Q: What is the target?

A: It is a protein containing a LAGLIDADG homing endonuclease domain, from a marine sediment metagenome. The sequence used may cover just one domain.

Q: Here is the target sequence: MINTIDMAWLGGLLEGEGWFILKEEKYPTIGINMTAEDTINKVSDMWDRRVYHRRSQWMTVISGAYAIQWMFMLYPFLGECRQKRIREIIKFWREHTYSHASPGIHGMATCHPDRKVHSLGLCRPCYNAQRYIKRRLLRKVG

And here is the starting design, a 92-residue minibinder: MIEEFIENLFSDEAVEKLKNASVDELMEYIGQVNLLALKYGADKYPEAANAKEFLYAYVEGKGDSEEVGGFKTIEEAIKFLRDFFKKKAKAE

Co-folded model of the target and the binder:
Amino acid sequence: MINTIDMAWLGGLLEGEGWFILKEEKYPTIGINMTAEDTINKVSDMWDRRVYHRRSQWMTVISGAYAIQWMFMLYPFLGECRQKRIREIIKFWREHTYSHASPGIHGMATCHPDRKVHSLGLCRPCYNAQRYIKRRLLRKVG
Amino acid sequence: MIEEFIENLFSDEAVEKLKNASVDELMEYIGQVNLLALKYGADKYPEAANAKEFLYAYVEGKGDSEEVGGFKTIEEAIKFLRDFFKKKAKAE
């Protein structure tokens, strides 16, 4: 399915017009906005994701593990700045998804293996507690 | 030239370095593997694509803890890729 020429084309496009982020500090995300509908439709077809249209802007986006797989594939086609961003995202992903082998890797929290994972490998109560503490620390430094 | 690059990239010494590599080093390695895969069309071959999938999973932190794509260890995946690319380079 992956076309070599299309991969190089997408890498060049994303270098200029794309964004690589941790959405909400937890979701690996690749996205792109352009006024050119045909270009966004091509990316949308490659990613098998819908297109969003607001005013004159067209957008398509991928997130989570799917975005991580695309970051691996795109990496050698990107400049150093995007590569550094990807490395930071992969470091986060490694620490919060599979970096600590767990009996309940899929669906189960590392803090409480009998609970479903909510975010960052944590169950909902532990995630909320960590987020509350982080907010307090940031305001004190801030 | 290219055969020496392949031999060094997938050498036993390279495997040992990968086991202690930082994410930064692992991503540079993955980049080099991806360029060879593009050069020789490795994704057209299910076993080569599976070996790449193992490498991605390894970098994601799964390590040797679970079988991915039919490979149990990084040594197995790297040995397969070495043999695969060496054959492709000779046929070229």

Where do they meet?

A: The site is mostly helical. It includes the target's Phe72, Tyr75, Pro76, Phe77 and Trp93, along with its basic Arg87, Lys91 and Arg94. The binder faces it with helices 3 and 4. Every structure and every change in binding described here is computed, not measured.

Q: The starting design is the running best. Its Gly31, on helix 3, only grazes the target's Pro76. Is predicted binding lower or higher with alanine in place of Gly31?

A: Neither; essentially the same, so the running best stays. Alanine rests against the target's Tyr75 and Pro76, while contacts with its Ile90 and Met73 disappear elsewhere. There seems to be room for a methyl group, but no net benefit.

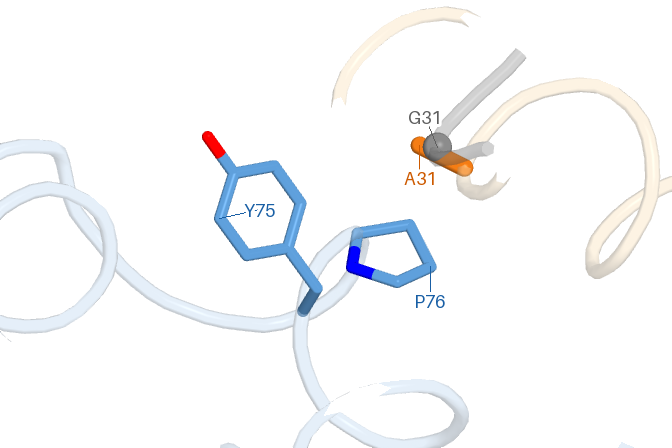
Alanine (orange, as for all new side chains) in place of Gly31 (gray, as for all old residues), with the target's Tyr75 and Pro76 in blue. Dashes in these pictures mark polar contacts in a single prediction; the discussion ignores those that don't recur across predictions.

Q: The binder's Val23, on helix 3, touches the target's Ile90 and Lys91. Tell me whether tryptophan in place of Val23 leaves predicted binding better or worse than the running best.

A: Worse. This candidate docks differently, with tryptophan against the target's Arg87. The large ring probably cannot fit where valine sits.

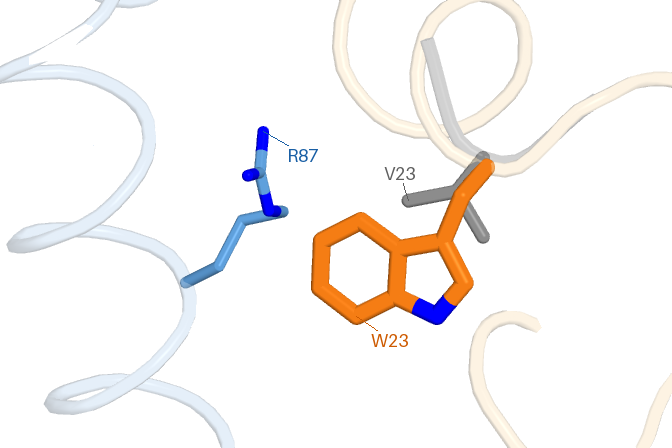
Tryptophan in place of Val23, with the target's Arg87 and the old binder overlaid on the new pose.

Q: Back at the binder's glycine beside the target's Pro76, is it true that methionine in place of Gly31 would leave binding unaffected?

A: No, predicted binding drops. Methionine reaches the target's Tyr75 and Pro76, and the binder's Val23 meets target Arg87. However, binder Asp24 loses its salt bridge to target Lys91, and binder Glu28 its hydrogen bond to Tyr75. The added bulk may push these partners out of alignment.

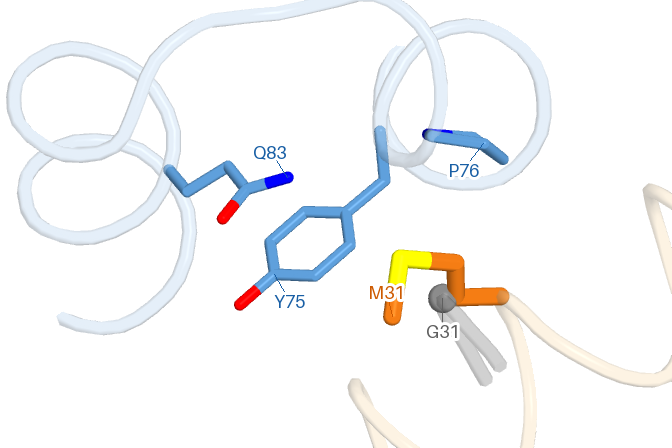
Methionine in place of Gly31, with the target's Tyr75, Pro76 and Gln83.

Q: At that same spot, does valine in place of Gly31 leave binding intact?

A: No, it severely impairs predicted binding. Valine touches the target's Tyr75, but the same salt bridge and hydrogen bond go, and binder Leu35 leaves target Pro76. Valine branches close to the backbone, so it is probably harder to accommodate in a tight gap than flexible methionine.

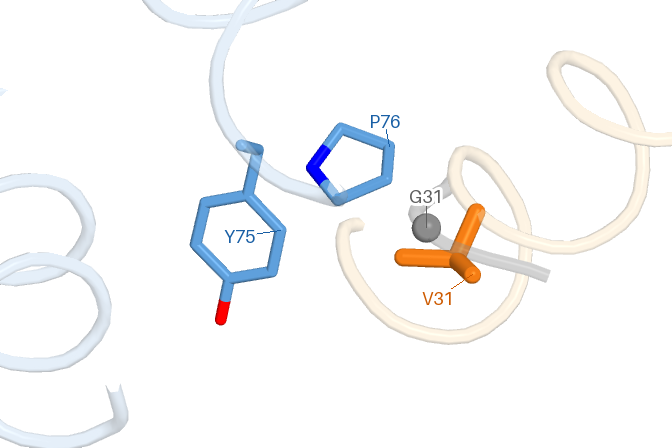
Valine in place of Gly31, with the target's Tyr75 and Pro76.

Q: The binder's Met27, on helix 3, lies against the target's Phe72, Tyr75 and Arg87. Should alanine in place of Met27 be considered a gain-of-binding mutation?

A: No, the predicted loss is large, and no reliable arrangement of the complex emerges. Methionine's long nonpolar side chain likely anchors the helix on a surface that alanine cannot reach.

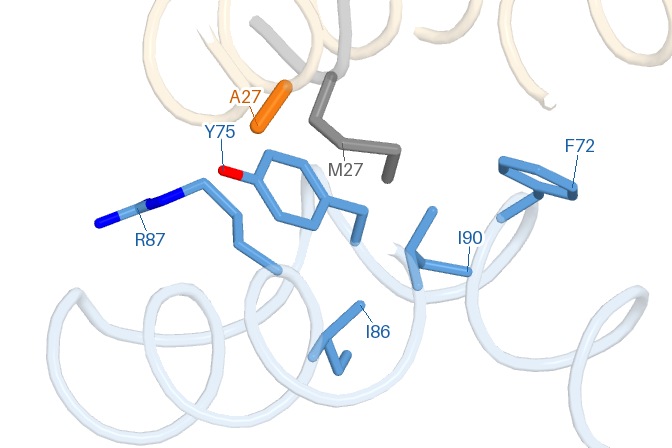
Alanine in place of Met27, overlaid on the earlier pose, with the target's Phe72, Tyr75, Ile86, Arg87 and Ile90.

Q: Farther along helix 3, Leu38 contacts the target's Thr4 and Phe77. Is predicted binding lower or higher with valine in place of Leu38?

A: Neither; about the same, so leucine stays. Valine keeps both partners, suggesting that a smaller hydrophobic side chain suffices.

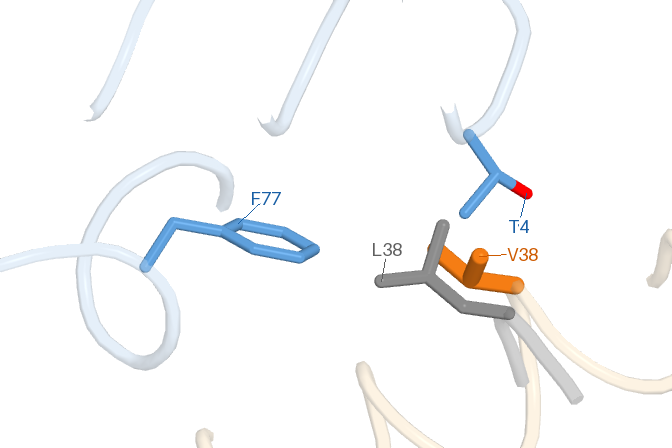
Valine in place of Leu38, with the target's Thr4 and Phe77.

Q: The binder's Asp24, on helix 3, leans on the target's Arg87 and forms salt bridges with it and Lys91. Does leucine in place of Asp24 leave predicted binding better or worse than the running best?

A: Worse. Leucine still touches Arg87, but the salt bridges vanish, the binder shifts, and its Tyr56 leaves target Met73. This basic patch probably favors a negative charge opposite it.

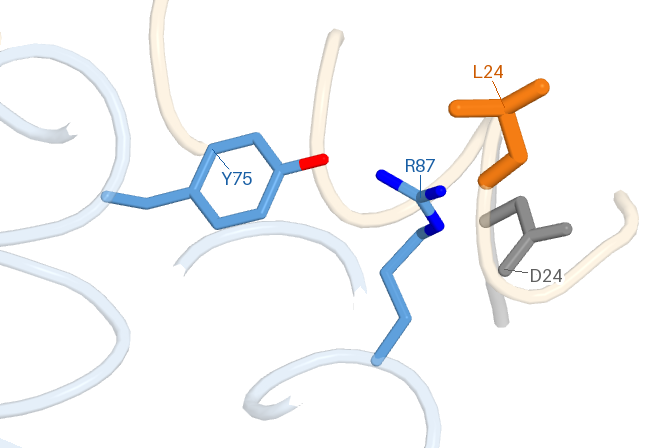
Leucine in place of Asp24, with the target's Tyr75 and Arg87 and the old binder overlaid on the new pose.

Q: On binder helix 4, Glu60 touches the target's Ile68, Phe72 and Trp93, and hydrogen-bonds to its Gln69 and Trp93. Is it true that methionine in place of Glu60 would leave binding unaffected?

A: No, predicted binding rises, and this candidate becomes the running best. Methionine gives up the hydrogen bonds but keeps the packing and adds the target's Tyr98. Elsewhere, binder Leu38 gains target Met7, while binder Tyr56 loses target Met73. The largely aromatic surroundings likely suit methionine because burying a carboxylate means stripping away its water.

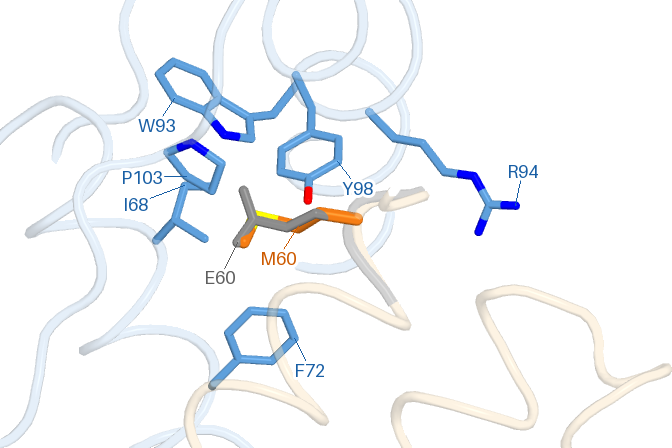
Methionine in place of Glu60, with target residues including Ile68, Phe72, Trp93 and Tyr98 and the old binder overlaid.

Q: Lys44, in a binder loop, rests on the target's Met1. Does serine in place of Lys44 leave binding intact?

A: Yes, predicted binding is essentially untouched, and the running best stays. Serine hardly reaches Met1, the binder shifts, and its Met60 picks up target Arg94. The loop contact appears to matter little.

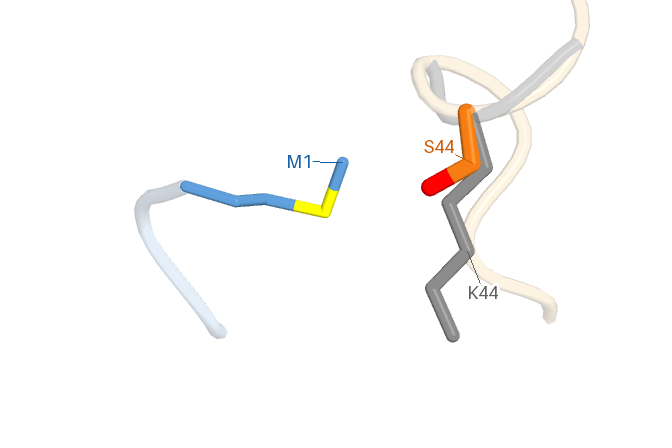
Serine in place of Lys44, with the target's Met1 and the old binder overlaid.

Q: The binder's Val59, on helix 4, contacts the target's Phe72 and hydrogen-bonds through its backbone to target Arg94. Should glutamate in place of Val59 count as a gain-of-binding mutation?

A: No, predicted binding falls steeply, and the binder cannot be placed with any certainty. A charge pressed against Phe72's nonpolar ring is a plausible cause.

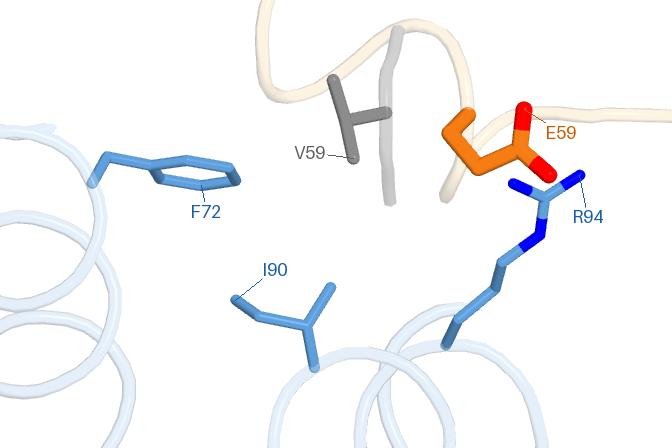
Glutamate in place of Val59, overlaid on the earlier pose, with the target's Phe72, Ile90 and Arg94.

Q: Take that same valine, next to the target's Phe72 and Arg94. Is predicted binding lower or higher with alanine in place of Val59?

A: Higher, so Ala59 joins Met60 in the running best. Alanine keeps both the Phe72 contact and the backbone hydrogen bond, so the contacts do not explain the gain. Perhaps the smaller side chain fits more easily or stabilizes the helix.

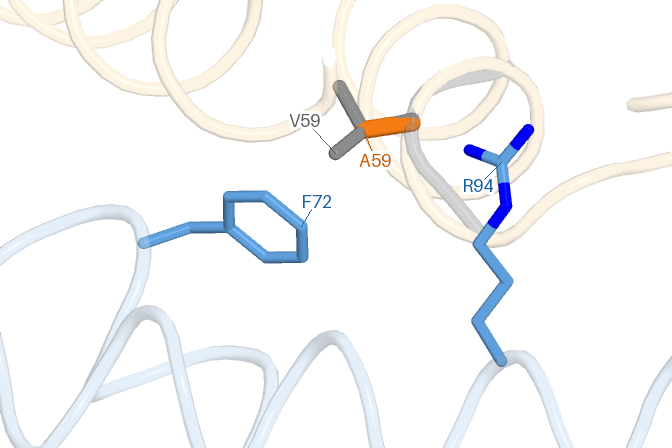
Alanine in place of Val59, with the target's Phe72 and Arg94 and the old binder overlaid.

Q: With alanine now making those contacts, tell me whether glutamine in place of Ala59 leaves predicted binding better or worse than the running best.

A: Far worse, with no dependable docking. Glutamine is neutral, which suggests that size or polarity causes trouble here even without glutamate's charge.

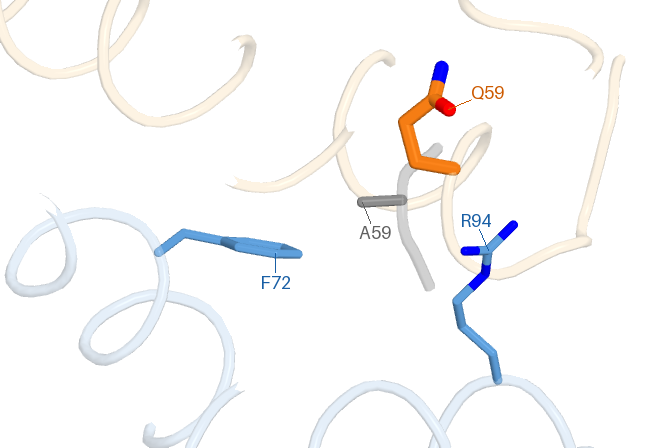
Glutamine in place of Ala59, with the target's Phe72 and Arg94.

Q: The binder's Glu53, on helix 4, hydrogen-bonds to the target's Gln69 and forms salt bridges with its Arg131 and Lys134. Is it true that glutamine in place of Glu53 would leave binding unaffected?

A: No, predicted binding rises, and Gln53 is carried into the running best. The Gln69 hydrogen bond survives, the salt bridges go, and binder Tyr56 now also touches Gln69. Those bridges may contribute little, while a neutral amide may allow closer packing nearby.

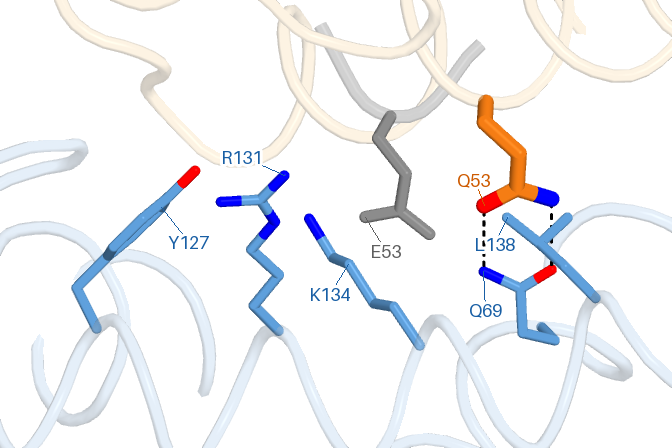
Glutamine in place of Glu53, with target residues including Gln69, Arg131 and Lys134.

Q: That Tyr56, on helix 4, lies against the target's Gln69 and Phe72. Does tryptophan in place of Tyr56 leave binding intact?

A: No, it impairs predicted binding. Tryptophan keeps both partners and adds target Met73, and the shifted binder makes new contacts with target Met1 and Ile105. But binder Gln53 loses its hydrogen bond to Gln69, and binder Met60 leaves target Tyr98. The bigger ring seems to displace more useful interactions than it creates.

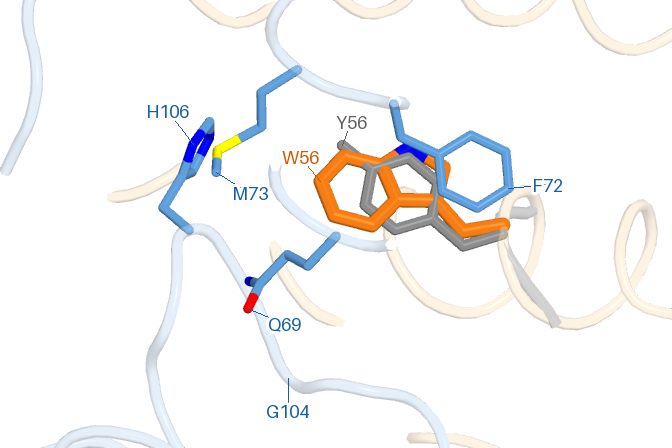
Tryptophan in place of Tyr56, with target residues including Gln69, Phe72 and Met73 and the old binder overlaid.

Q: On the same helix, Tyr58 just brushes the target's Arg94. Should tryptophan in place of Tyr58 be considered a gain-of-binding mutation?

A: No, it is predicted to be neutral, so tyrosine stays. The binder shifts, and tryptophan finds no lasting partner on the target. This position probably lies outside the working interface.

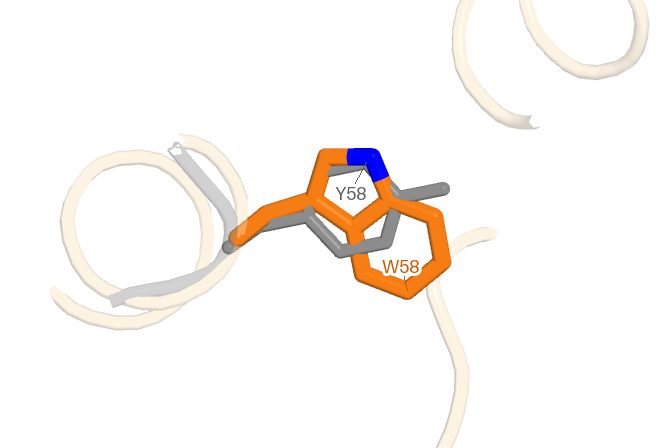
Tryptophan in place of Tyr58, with the old binder overlaid and no target residue near enough to draw.

Q: The binder's Leu38 now touches the target's Asn3, Thr4, Met7 and Phe77. Is predicted binding lower or higher with glutamate in place of Leu38?

A: Much lower. Glutamate keeps all but Asn3, and the binder shifts, its Glu28 gaining a salt bridge to target Arg87. The cost of burying a charge beside Met7 and Phe77 likely outweighs that gain.

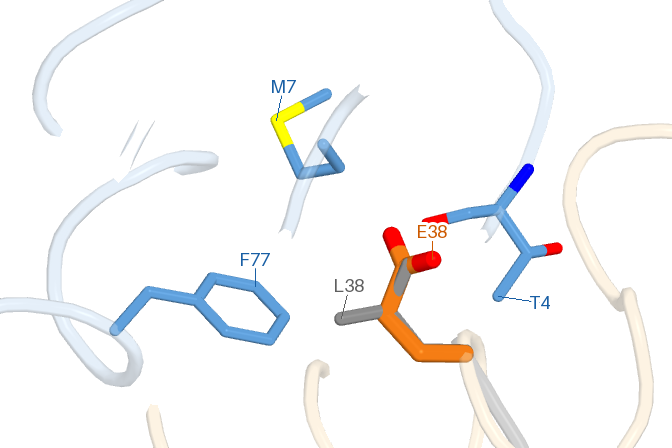
Glutamate in place of Leu38, with the target's Thr4, Met7 and Phe77 and the old binder overlaid.

Q: Against that same patch, does glutamine in place of Leu38 leave predicted binding better or worse than the running best?

A: Worse. Glutamine touches the target's Thr4 and Phe77 and hydrogen-bonds with Thr4, but loses Asn3 and Met7. Binder Glu28 again pairs with target Arg87. With valine tolerated and glutamate more damaging, this spot appears to prefer nonpolar contact to hydrogen bonds.

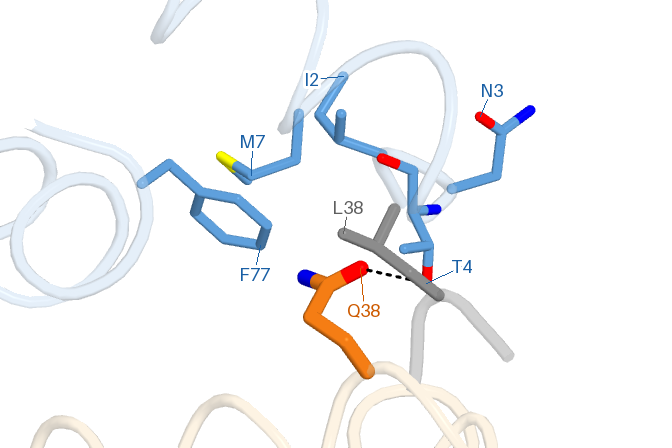
Glutamine in place of Leu38, with the target's Ile2, Asn3, Thr4, Met7 and Phe77.

Q: The binder's Ile30, on helix 3, sits against the target's Phe72. Is it true that arginine in place of Ile30 would leave binding unaffected?

A: No, predicted binding drops sharply, and the binder's position becomes uncertain. A long, charged side chain probably disrupts the hydrophobic cluster around Phe72.

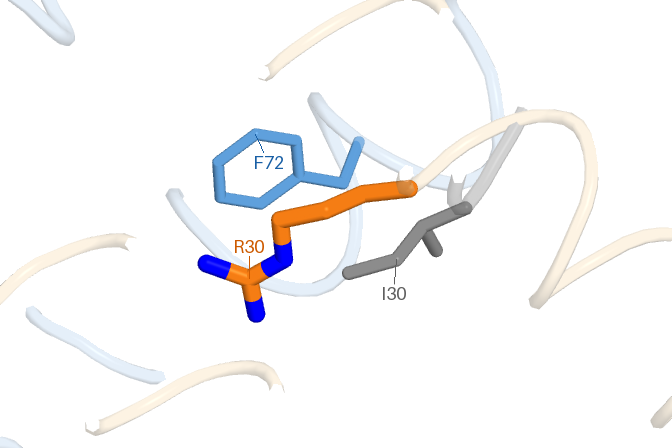
Arginine in place of Ile30, with the target's Phe72.

Q: Which candidate is best overall?

A: The one with glutamine in place of Glu53, alanine in place of Val59 and methionine in place of Glu60. It is predicted to bind far better than the starting design, and its interface is modelled with confidence. Its sequence is: MIEEFIENLFSDEAVEKLKNASVDELMEYIGQVNLLALKYGADKYPEAANAKQFLYAYAMGKGDSEEVGGFKTIEEAIKFLRDFFKKKAKAE

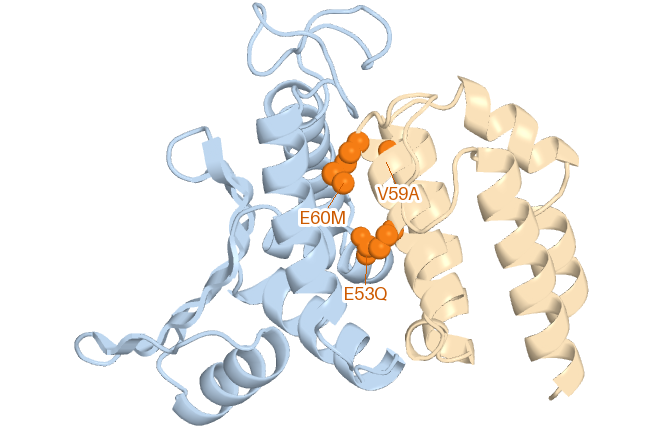
The final complex, with the target pale blue, the binder pale orange, and the binder's Gln53, Ala59 and Met60 side chains as orange spheres.

Q: What does this target want from a binder?

A: The predictions favor hydrophobic packing around the target's Phe72, supplied by the binder's Met27, Ile30, Tyr56, Ala59 and Met60. Size matters within that cluster: they favor long nonpolar side chains at 27 and 60, a nonpolar one at 30, a small one at 59, and tyrosine over tryptophan at 56.

Around it, they favor leucine or valine at binder position 38, facing target Phe77, and glycine or alanine at 31, facing target Pro76. Charge depends on location: aspartate is favored at binder position 24, opposite target Arg87 and Lys91, but neutral glutamine at 53, opposite target Gln69.

They argue against tryptophan at binder positions 23 and 56, bulk at 31, shortening 27, a positive charge at 30, and polar or charged side chains at 38 and 59.